# Reading a Nanobody Interface, Mutation by Mutation

## The starting design and how it sits

The target is a LysR family transcriptional regulator from Vibrio, a member of a family that typically grips DNA through a helix-turn-helix domain near the start of the chain. The binder is a nanobody, a single antibody domain that meets its target mainly through three loops: CDR1, CDR2 and CDR3. Both chains are numbered sequentially from the first residue shown, so the nanobody numbers do not follow an antibody scheme.

Target sequence: MRKLVPLKSIYAFVAVAESGSMTEAAQILSVSHSAVSQAIKSLESQVYKPLFDRIGRQVQLNADGKKYYRKVAPALEQIVDAKEAL

Starting design: EVQLVESGGGLVQTGGSLRLSCTASGSISSFIRIGWYRQVPGTQYELVAGITGSGFIKYEDSVKGRFTISRDNAKNTLYLQMNSLKPEDTGMYYCAGGDVDEDSSSWGQGTQVTVSS

Backbone model:
């Protein structure tokens, strides 16, 4: 049986990846900056890899982060689409 | 390599409307970001409106409430509906975006928007 990463952690990851900013991701998700940061740290601990590089105040996906994004972003969209197809 | 082609620019009076289209030669559904940028000659490009891969939308403050960005992934087309146009909206409008790799951004050739007094 495969271990599951919490869906909310994947949501936070995608929001940060797409916005390039923890602050903008927090606004998109309507949570605190610290909640986003904790969700990212939790995700990285569960996949055993850092997924972002910090460049000044900006964040960007590193190589592992790009690999993860390419898989989880379409999957998340399918989950969203499944609800909307009801 | 995805090519982007803008259309719909032109000359319009203040208060008028235009609809810009950006047609892609391939899929834009995997783009991490895609959007509309504008430039008045001698200035920096500025983001007018953008959509991320998951559908988050951002507008430049001066266009909020007047411009609406949308996309149709099935048609690989990005739109910008521009209402209540002002002379300061005059400029060359570009469609630009790319997949998750930073060096793979694609830009169109641009379409001119001119708003007369």
């Amino acid at each position: 049986m495969r271990k599951l990463v919490p869906l909310k952690s994947i949501y936070a990851f995608v929001a940060v990846a797409e916005s390039g900013s923890m602050t903008e991701a927090a606004q998109i998700l309507s949570v605190s900056h610290s909640a986003v940061s904790q969700a990212i740290k939790s995700l990285e601990s569960q996949v055993y890899k850092p997924l972002f590089d910090r460049i000044g105040r900006q964040v960007q996906l590193n190589a592992d982060g790009k690999k993860y994004y390419r898989k989880v972003a379409p999957a998340l969209e399918q989950i969203v689409d499944a609800k909307e197809a009801l | 390599e995805v090519q982007l082609v803008e259309s719909g620019g032109g000359l319009v009076q203040t208060g008028g409307s235009l609809r810009l289209s950006c047609t892609a030669s391939g899929s834009i559904s995997s783009f991490i970001r895609i959007g509309w940028y504008r430039q008045v000659p001698g200035t920096q490009y500025e983001l007018v409106a953008g959509i991320t891969g998951s559908g988050f939308i951002k507008y430049e403050d001066s266009v909020k409430g007047r411009f609406t960005i949308s996309r149709d992934n099935a048609k690989n087309t990005l739109y910008l509906q521009m209402n209540s146009l002002k002379p300061e909206d005059t400029g060359m409008y570009y469609c630009a975006g790319g997949d998750v790799d930073e060096d793979s951004s694609s830009w169109g050739q641009g379409t001119q928007v001119t708003v007369s007094s």

The structures and the binding outcomes described here all came from a structure prediction model; none was measured in a laboratory.

In the starting model, the nanobody sat mostly on target helices. CDR1 and CDR2 gathered around the target's E18. Binder I32 packed against E18 and Y69, the side chain of R33 hydrogen-bonded to the backbone of E18, and T52 and S54 both hydrogen-bonded to E18. Further along CDR2, F56 rested on the target's A15 and I28, while K58 formed a salt bridge with E24. On the other side, CDR3 placed V100 against K66, Y69 and R70, and D101 paired its negative charge with R70.

Each variant below was built from the best design so far. Its mutations were carried forward only if the variant was predicted to bind better; otherwise the next one began from the same design as before.

## CDR1 and its neighbors around E18 and Y69

The first variant carried I32M. Binder I32, in CDR1, packed on the target's E18 and Y69, and methionine is also greasy but more flexible. Following I32M, the complex with the target was predicted to be about equally stable, so the best design so far stayed as it was. M32 kept both neighbors and also touched A17. One nonpolar side chain probably stood in for another here.

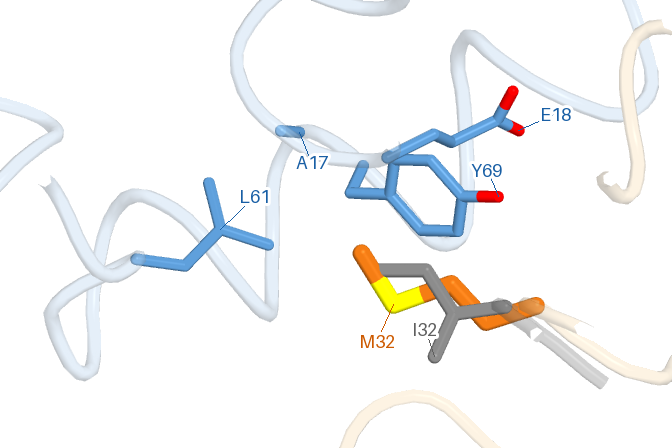
Close-up of I32M, with the old side chain in gray, the new one in orange and target residues including A17, E18 and Y69 in blue. Dashes in these pictures mark polar contacts in a single prediction; the discussion ignores those that don't recur across predictions.

The next variant paired I34M in CDR1 with V100A in CDR3. Binder I34 had no steady contact with the target, whereas V100 packed on K66, Y69 and R70. With I34M and V100A in place, predicted binding was far weaker than for the best design so far, and neither was kept. The model did not settle on a reliable pose, so the new contacts are unknown. Alanine's smaller side chain offers less surface for packing, which may have hurt, but the pair does not separate the two effects.

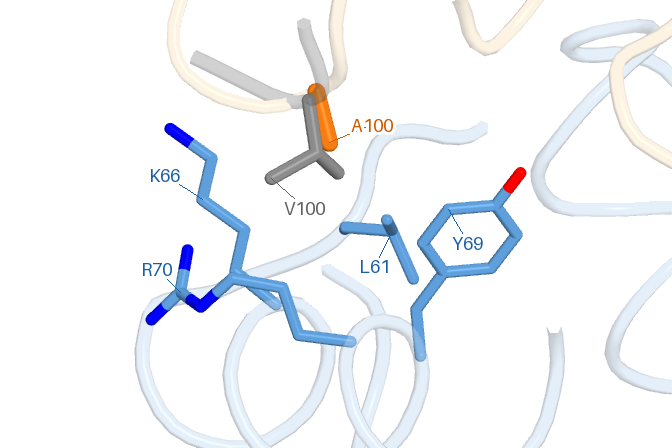
Close-up of V100A, showing the target's K66, Y69 and R70 around the mutated position.

R33H and G53H came together next. The side chain of binder R33 hydrogen-bonded to the backbone of E18, while G53, in CDR2, only brushed against E18 and Y69. Looking at R33H with G53H, the predicted binding verdict was plainly unfavorable, and the best design so far was unchanged. No dependable arrangement emerged for either histidine. Losing the arginine's hydrogen bond is one plausible cause, though the added bulk at position 53 could equally have contributed.

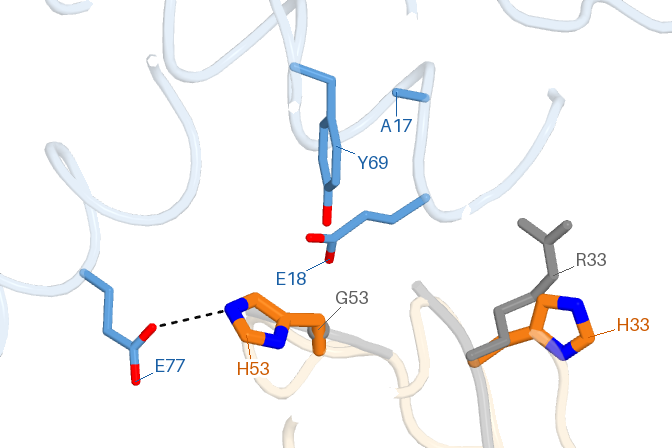
Close-up of R33H and G53H, with the target's A17, E18, Y69 and E77 drawn.

Position 32 then received asparagine, I32N. The isoleucine it replaced packed on the target's E18 and Y69; asparagine is smaller and polar. In the event of I32N, affinity for the target was expected to decrease sharply, so isoleucine stayed. The model gave no trustworthy placement for N32. The likely reason is polarity: an amide is a poor substitute for a greasy side chain in a packing role.

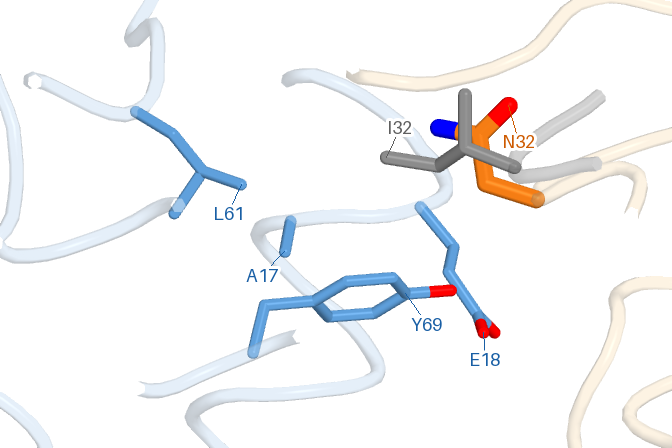
Close-up of I32N, beside target residues A17, E18, L61 and Y69.

## CDR2 and the loops beside it

G53A was a small change in CDR2, adding a single methyl group where the binder's glycine had only grazed the target's E18 and Y69. Predicted binding to the target, given G53A, stayed about level, and glycine was retained. A53 made the same slight contact with the same two residues. So small an addition probably neither clashed nor reached anything new.

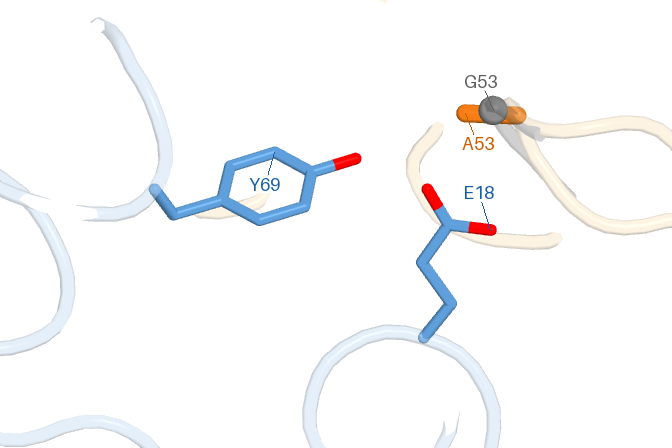
Close-up of G53A, with the target's E18 and Y69 nearby.

The following variant returned to CDR1 with I32T. Threonine is branched like the isoleucine that packed on E18 and Y69, but it is shorter and carries a hydroxyl group. Were the binder to take on I32T, the predicted result would be a large loss of binding, so the best design so far kept I32. No clear pose was available to show where T32 went. Since threonine shares isoleucine's branching, the likelier problem was its shorter, more polar side chain.

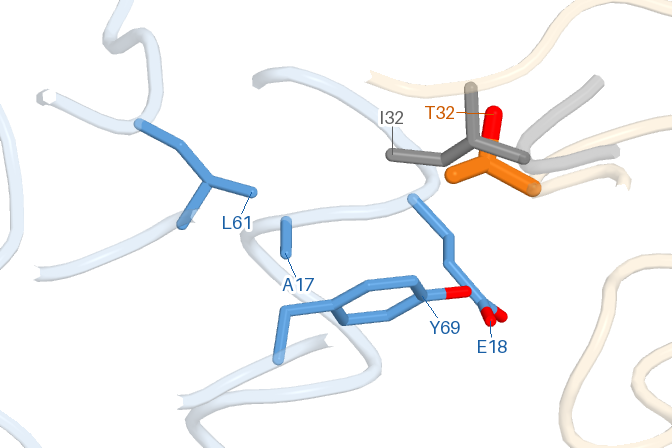
Close-up of I32T, facing target residues including A17, E18 and Y69.

In CDR3, V100L exchanged one greasy residue for a slightly larger one. Binder V100 packed on the target's K66, Y69 and R70. Following V100L, the complex was predicted to be less stable, and valine remained. The new leucine could not be placed with confidence. Because both residues are nonpolar, size is a more likely explanation than polarity, but there were no reliable contacts to confirm it.

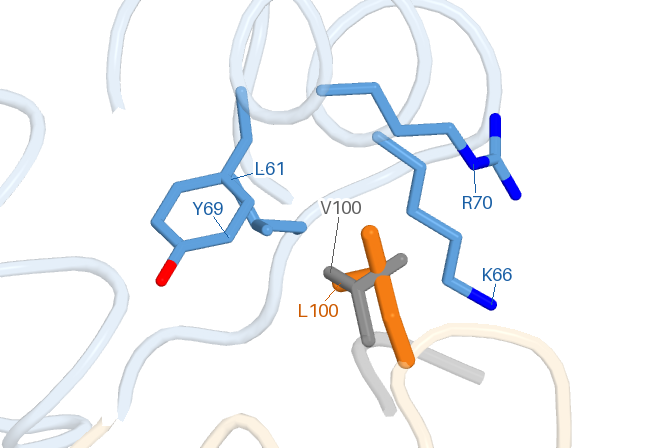
Close-up of V100L, with the target's L61, K66, Y69 and R70 drawn.

T52V and G53Q changed neighboring CDR2 positions together. Binder T52 both hydrogen-bonded to and packed on the target's E18, while G53 made only marginal contact with E18 and Y69. With T52V and G53Q in place, binding was predicted to be far weaker than for the best design so far, which therefore stood. The interface was not resolved well enough to read. Valine cannot replace threonine's side-chain hydrogen bond, which may explain part of the loss; the glutamine's share cannot be told apart.

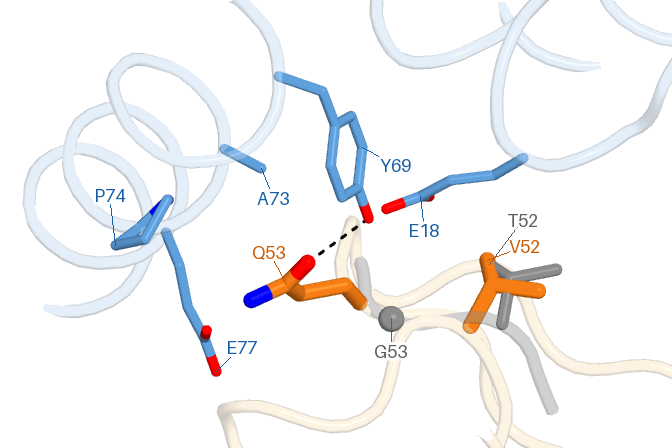
Close-up of T52V and G53Q, near the target's E18, Y69, A73 and E77.

I32Q and S54T spanned CDR1 and CDR2. Binder I32 packed on E18 and Y69, while S54 hydrogen-bonded to E18 through both its backbone and its side chain. Looking at I32Q with S54T, the predicted binding verdict was strongly unfavorable, so both original residues stayed. Again, the model offered no firm pose. Glutamine put a polar group at position 32, as asparagine and threonine had, which fits the loss; what S54T did remains unknown.

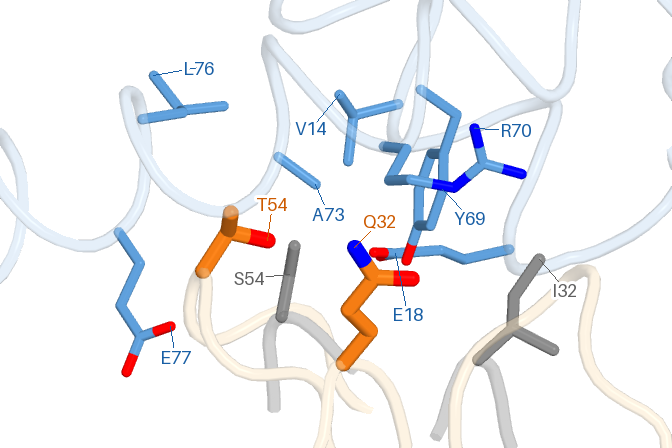
Close-up of I32Q and S54T, with target residues including V14, E18, Y69 and E77.

I32M then reappeared, this time with I34M. I32 made its usual contacts with the target's E18 and Y69, and I34 still had no steady contact. In the event of I32M with I34M, affinity for the target was expected to stay put, and neither mutation was adopted. M32 packed on E18 and Y69 as isoleucine had, while M34 remained off the target. The swaps probably preserved enough greasy character. The result also makes I34M a less likely culprit in its earlier pairing with V100A, without settling the matter.

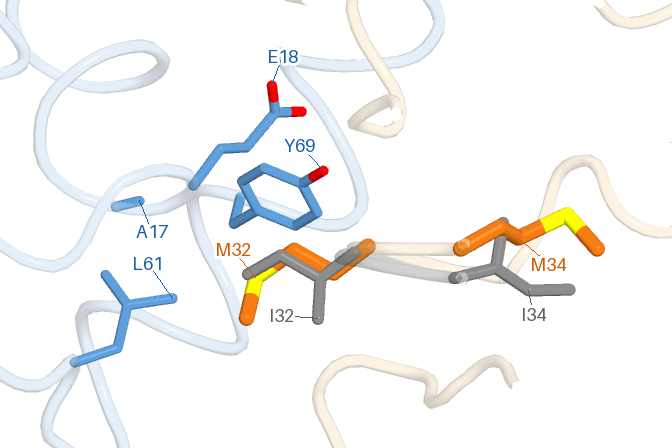
Close-up of I32M and I34M, alongside the target's A17, E18, L61 and Y69.

## CDR3 and the R70 side

D101F replaced a negatively charged CDR3 residue with a large, uncharged aromatic one. Binder D101 had formed a salt bridge with the target's R70. Predicted binding to the target, given D101F, dropped steeply, so aspartate stayed. No sound pose was found for F101. Phenylalanine cannot form a salt bridge with R70, and losing that charge pairing is the likeliest reason.

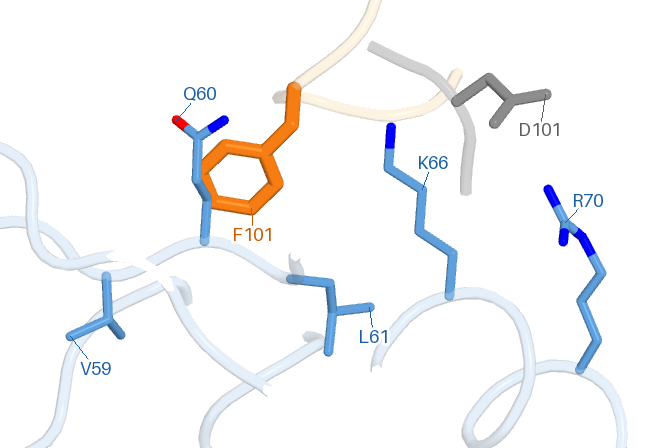
Close-up of D101F, with the variant laid onto the earlier design's pose near target residues K66 and R70.

G53Y and V100D altered CDR2 and CDR3 at once. G53 barely met the target's E18 and Y69, whereas V100 packed on K66, Y69 and R70. Were the binder to take on G53Y and V100D, the predicted result would be essentially no change in binding, so neither was carried forward. The contacts themselves changed considerably: Y53 packed on A73 and P74 and hydrogen-bonded to E77, while D100 formed a salt bridge with R70 in place of valine's packing. Gains and losses may have balanced, though the pair cannot show how.

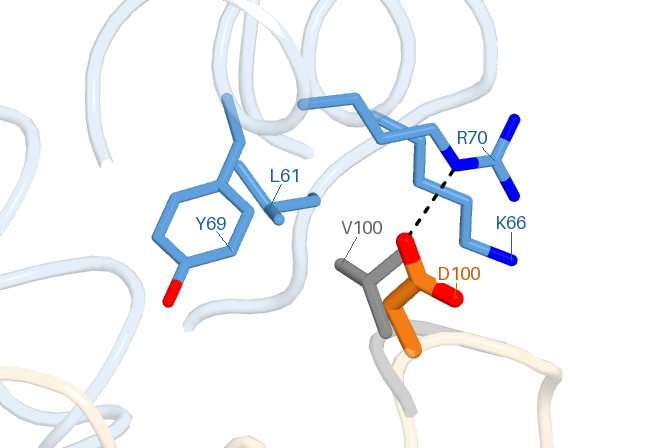
Close-up of V100D, with the target's L61, K66, Y69 and R70 around it.

## The middle of CDR2 and the loops around it

S54F replaced a small polar residue with a large aromatic one. Binder S54 had hydrogen-bonded to the target's E18 through its backbone and its side chain. Following S54F, the complex was predicted to be far more stable, and the mutation was carried into the new best design so far. F54 packed on Y11, V14, L76 and V80 while its backbone kept the hydrogen bond to E18. Nearby, F56 also gained contact with Y11. Burying a greasy ring among largely nonpolar target residues probably outweighed the loss of serine's side-chain hydrogen bond.

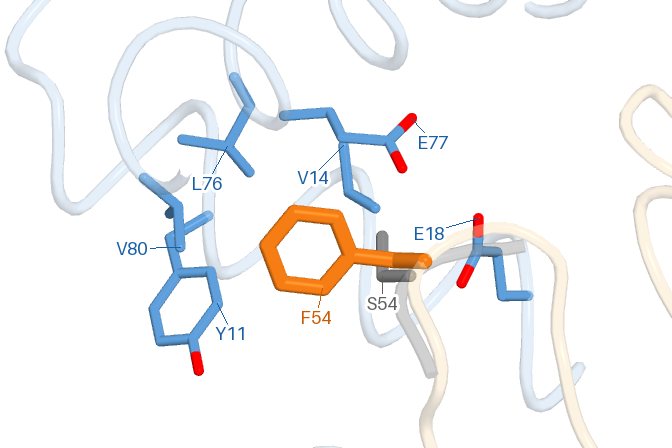
Close-up of S54F, with the target's Y11, V14, E18, L76 and V80 drawn.

With F54 now in place, I32F enlarged the CDR1 residue that packed on the target's E18 and Y69. With I32F in place, binding was predicted to be weaker than for the best design so far, and I32 was kept. F32 held both contacts and added A17, and S29 gained a hydrogen bond to E77. However, R33 lost its hydrogen bond to the backbone of A17, and F54 lost its packing on Y11 and V80. The larger ring may have disturbed its neighbors, which would fit greasiness alone not being enough at this position.

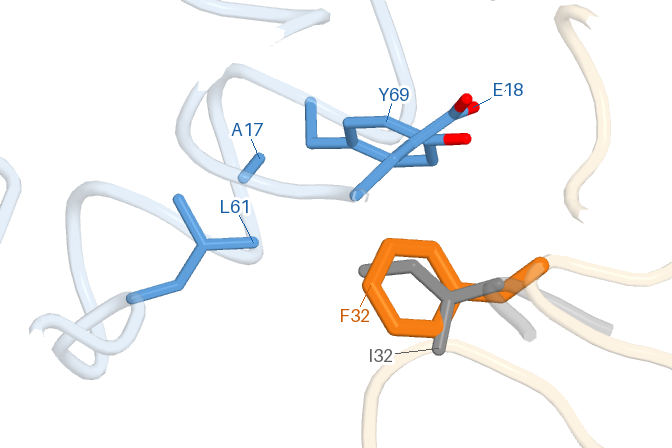
Close-up of I32F, beside the target's A17, E18, L61 and Y69.

F56W in CDR2 came with D103A in CDR3. By now, binder F56 packed on the target's Y11, V14, A15 and I28, while D103 only skimmed K66. Looking at F56W with D103A, the predicted binding verdict was favorable, and both mutations were carried forward. W56 packed on the same four residues, and A103 had no steady contact. The backbone of G53 gained a hydrogen bond to E18, though F54 lost its packing on V14. Tryptophan's larger aromatic surface may have helped, but the two mutations were never separated.

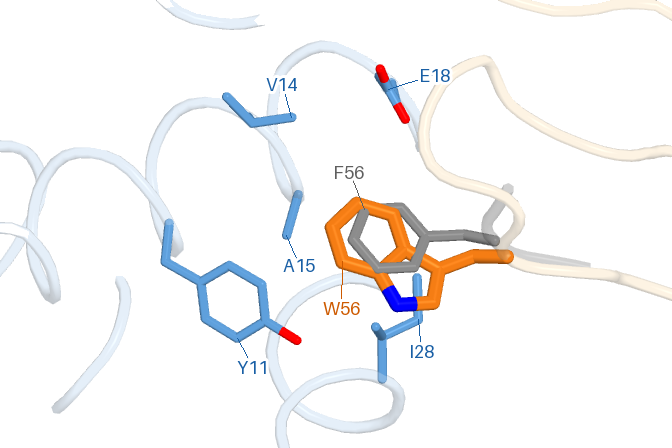
Close-up of F56W, with the target's Y11, V14, A15 and I28 nearby.

G53R then gave CDR2 a long, positively charged side chain. In the best design so far, binder G53 touched the target only through its backbone hydrogen bond to E18. In the event of G53R, affinity for the target was expected to increase, and arginine was carried forward. R53 kept the backbone hydrogen bond, packed on A73 and E77, and formed a salt bridge with E77. V100 lost its packing on R70, but the new pairing of opposite charges probably more than made up for it.

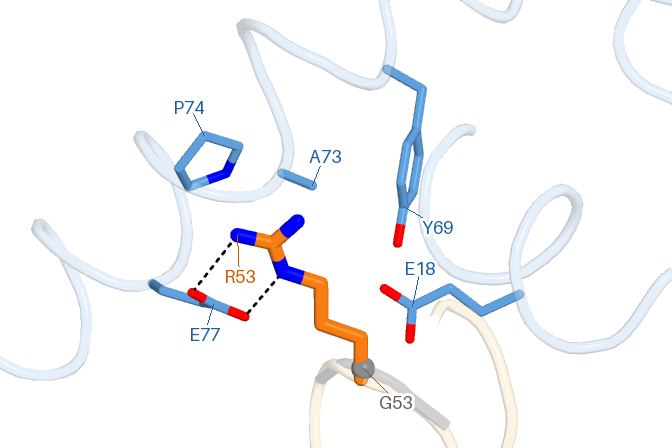
Close-up of G53R, with target residues including E18, A73 and E77.

Finally, V100L was tried again, now in the design with R53, F54, W56 and A103. Binder V100 packed on the target's K66 and Y69. Predicted binding to the target, given V100L, dropped, so valine was retained. L100 held both contacts and regained R70, while R53 lost its packing on E77. The local contacts do not clearly explain the decline, although leucine's extra size may have been a poor fit.

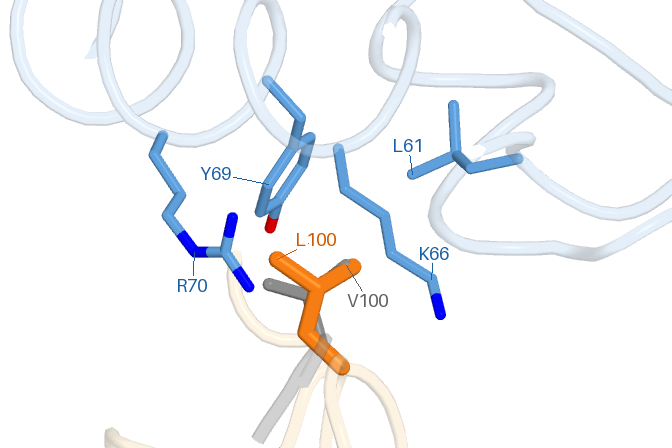
Close-up of V100L in the later design, with the target's L61, K66, Y69 and R70 drawn.

The overall best was therefore the design reached with G53R, which also carried S54F, F56W and D103A. It was predicted to bind far better than the starting design.

Final design: EVQLVESGGGLVQTGGSLRLSCTASGSISSFIRIGWYRQVPGTQYELVAGITRFGWIKYEDSVKGRFTISRDNAKNTLYLQMNSLKPEDTGMYYCAGGDVDEASSSWGQGTQVTVSS

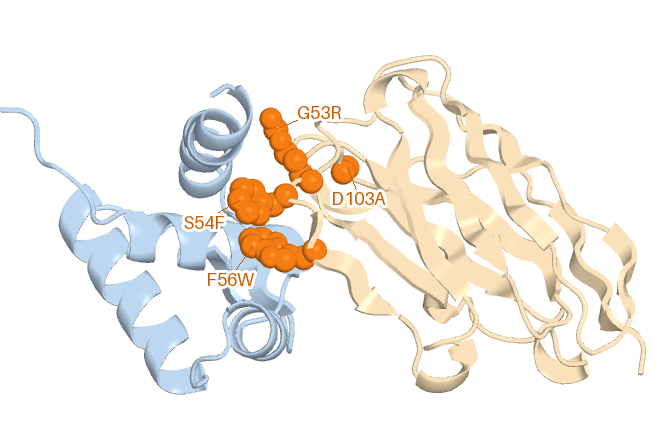
The whole final complex, with the target in pale blue, the binder in pale orange and the side chains that differ from the start as orange spheres.

## What this target wants from a binder

The predictions favor a CDR2 that combines aromatic packing with well-placed charge. Position 54 gave the clearest lesson: phenylalanine, tested alone, reached a largely greasy patch around the target's Y11, L76 and V80 and brought a large predicted gain. Position 56 also favors an aromatic residue, and tryptophan is a reasonable choice, though its benefit was never separated from that of D103A. At position 53, arginine could pair with the target's E77. Alanine was neutral there, and the other replacements were tested only alongside second mutations.

Around E18, the predictions favor keeping R33 and T52 for their hydrogen bonds, with some doubt because each was changed only as part of a pair. Position 32 wants a medium-sized, nonpolar side chain: isoleucine and methionine were about equal, polar replacements came with large predicted losses, and phenylalanine was also worse.

In CDR3, the predictions favor an acid at position 101 to meet the target's R70. Valine is the safer choice at position 100, since leucine was worse in two different designs. Alanine there appeared only in a failing pair, and aspartate only in a neutral one. K58 was never varied, but its salt bridge with E24 is a sensible feature to preserve.

What to avoid, on this evidence, is polarity at position 32, the loss of negative charge at 101, and the assumption that a larger greasy residue always helps. Bulk was predicted to pay off at position 54, but not at 32 or 100.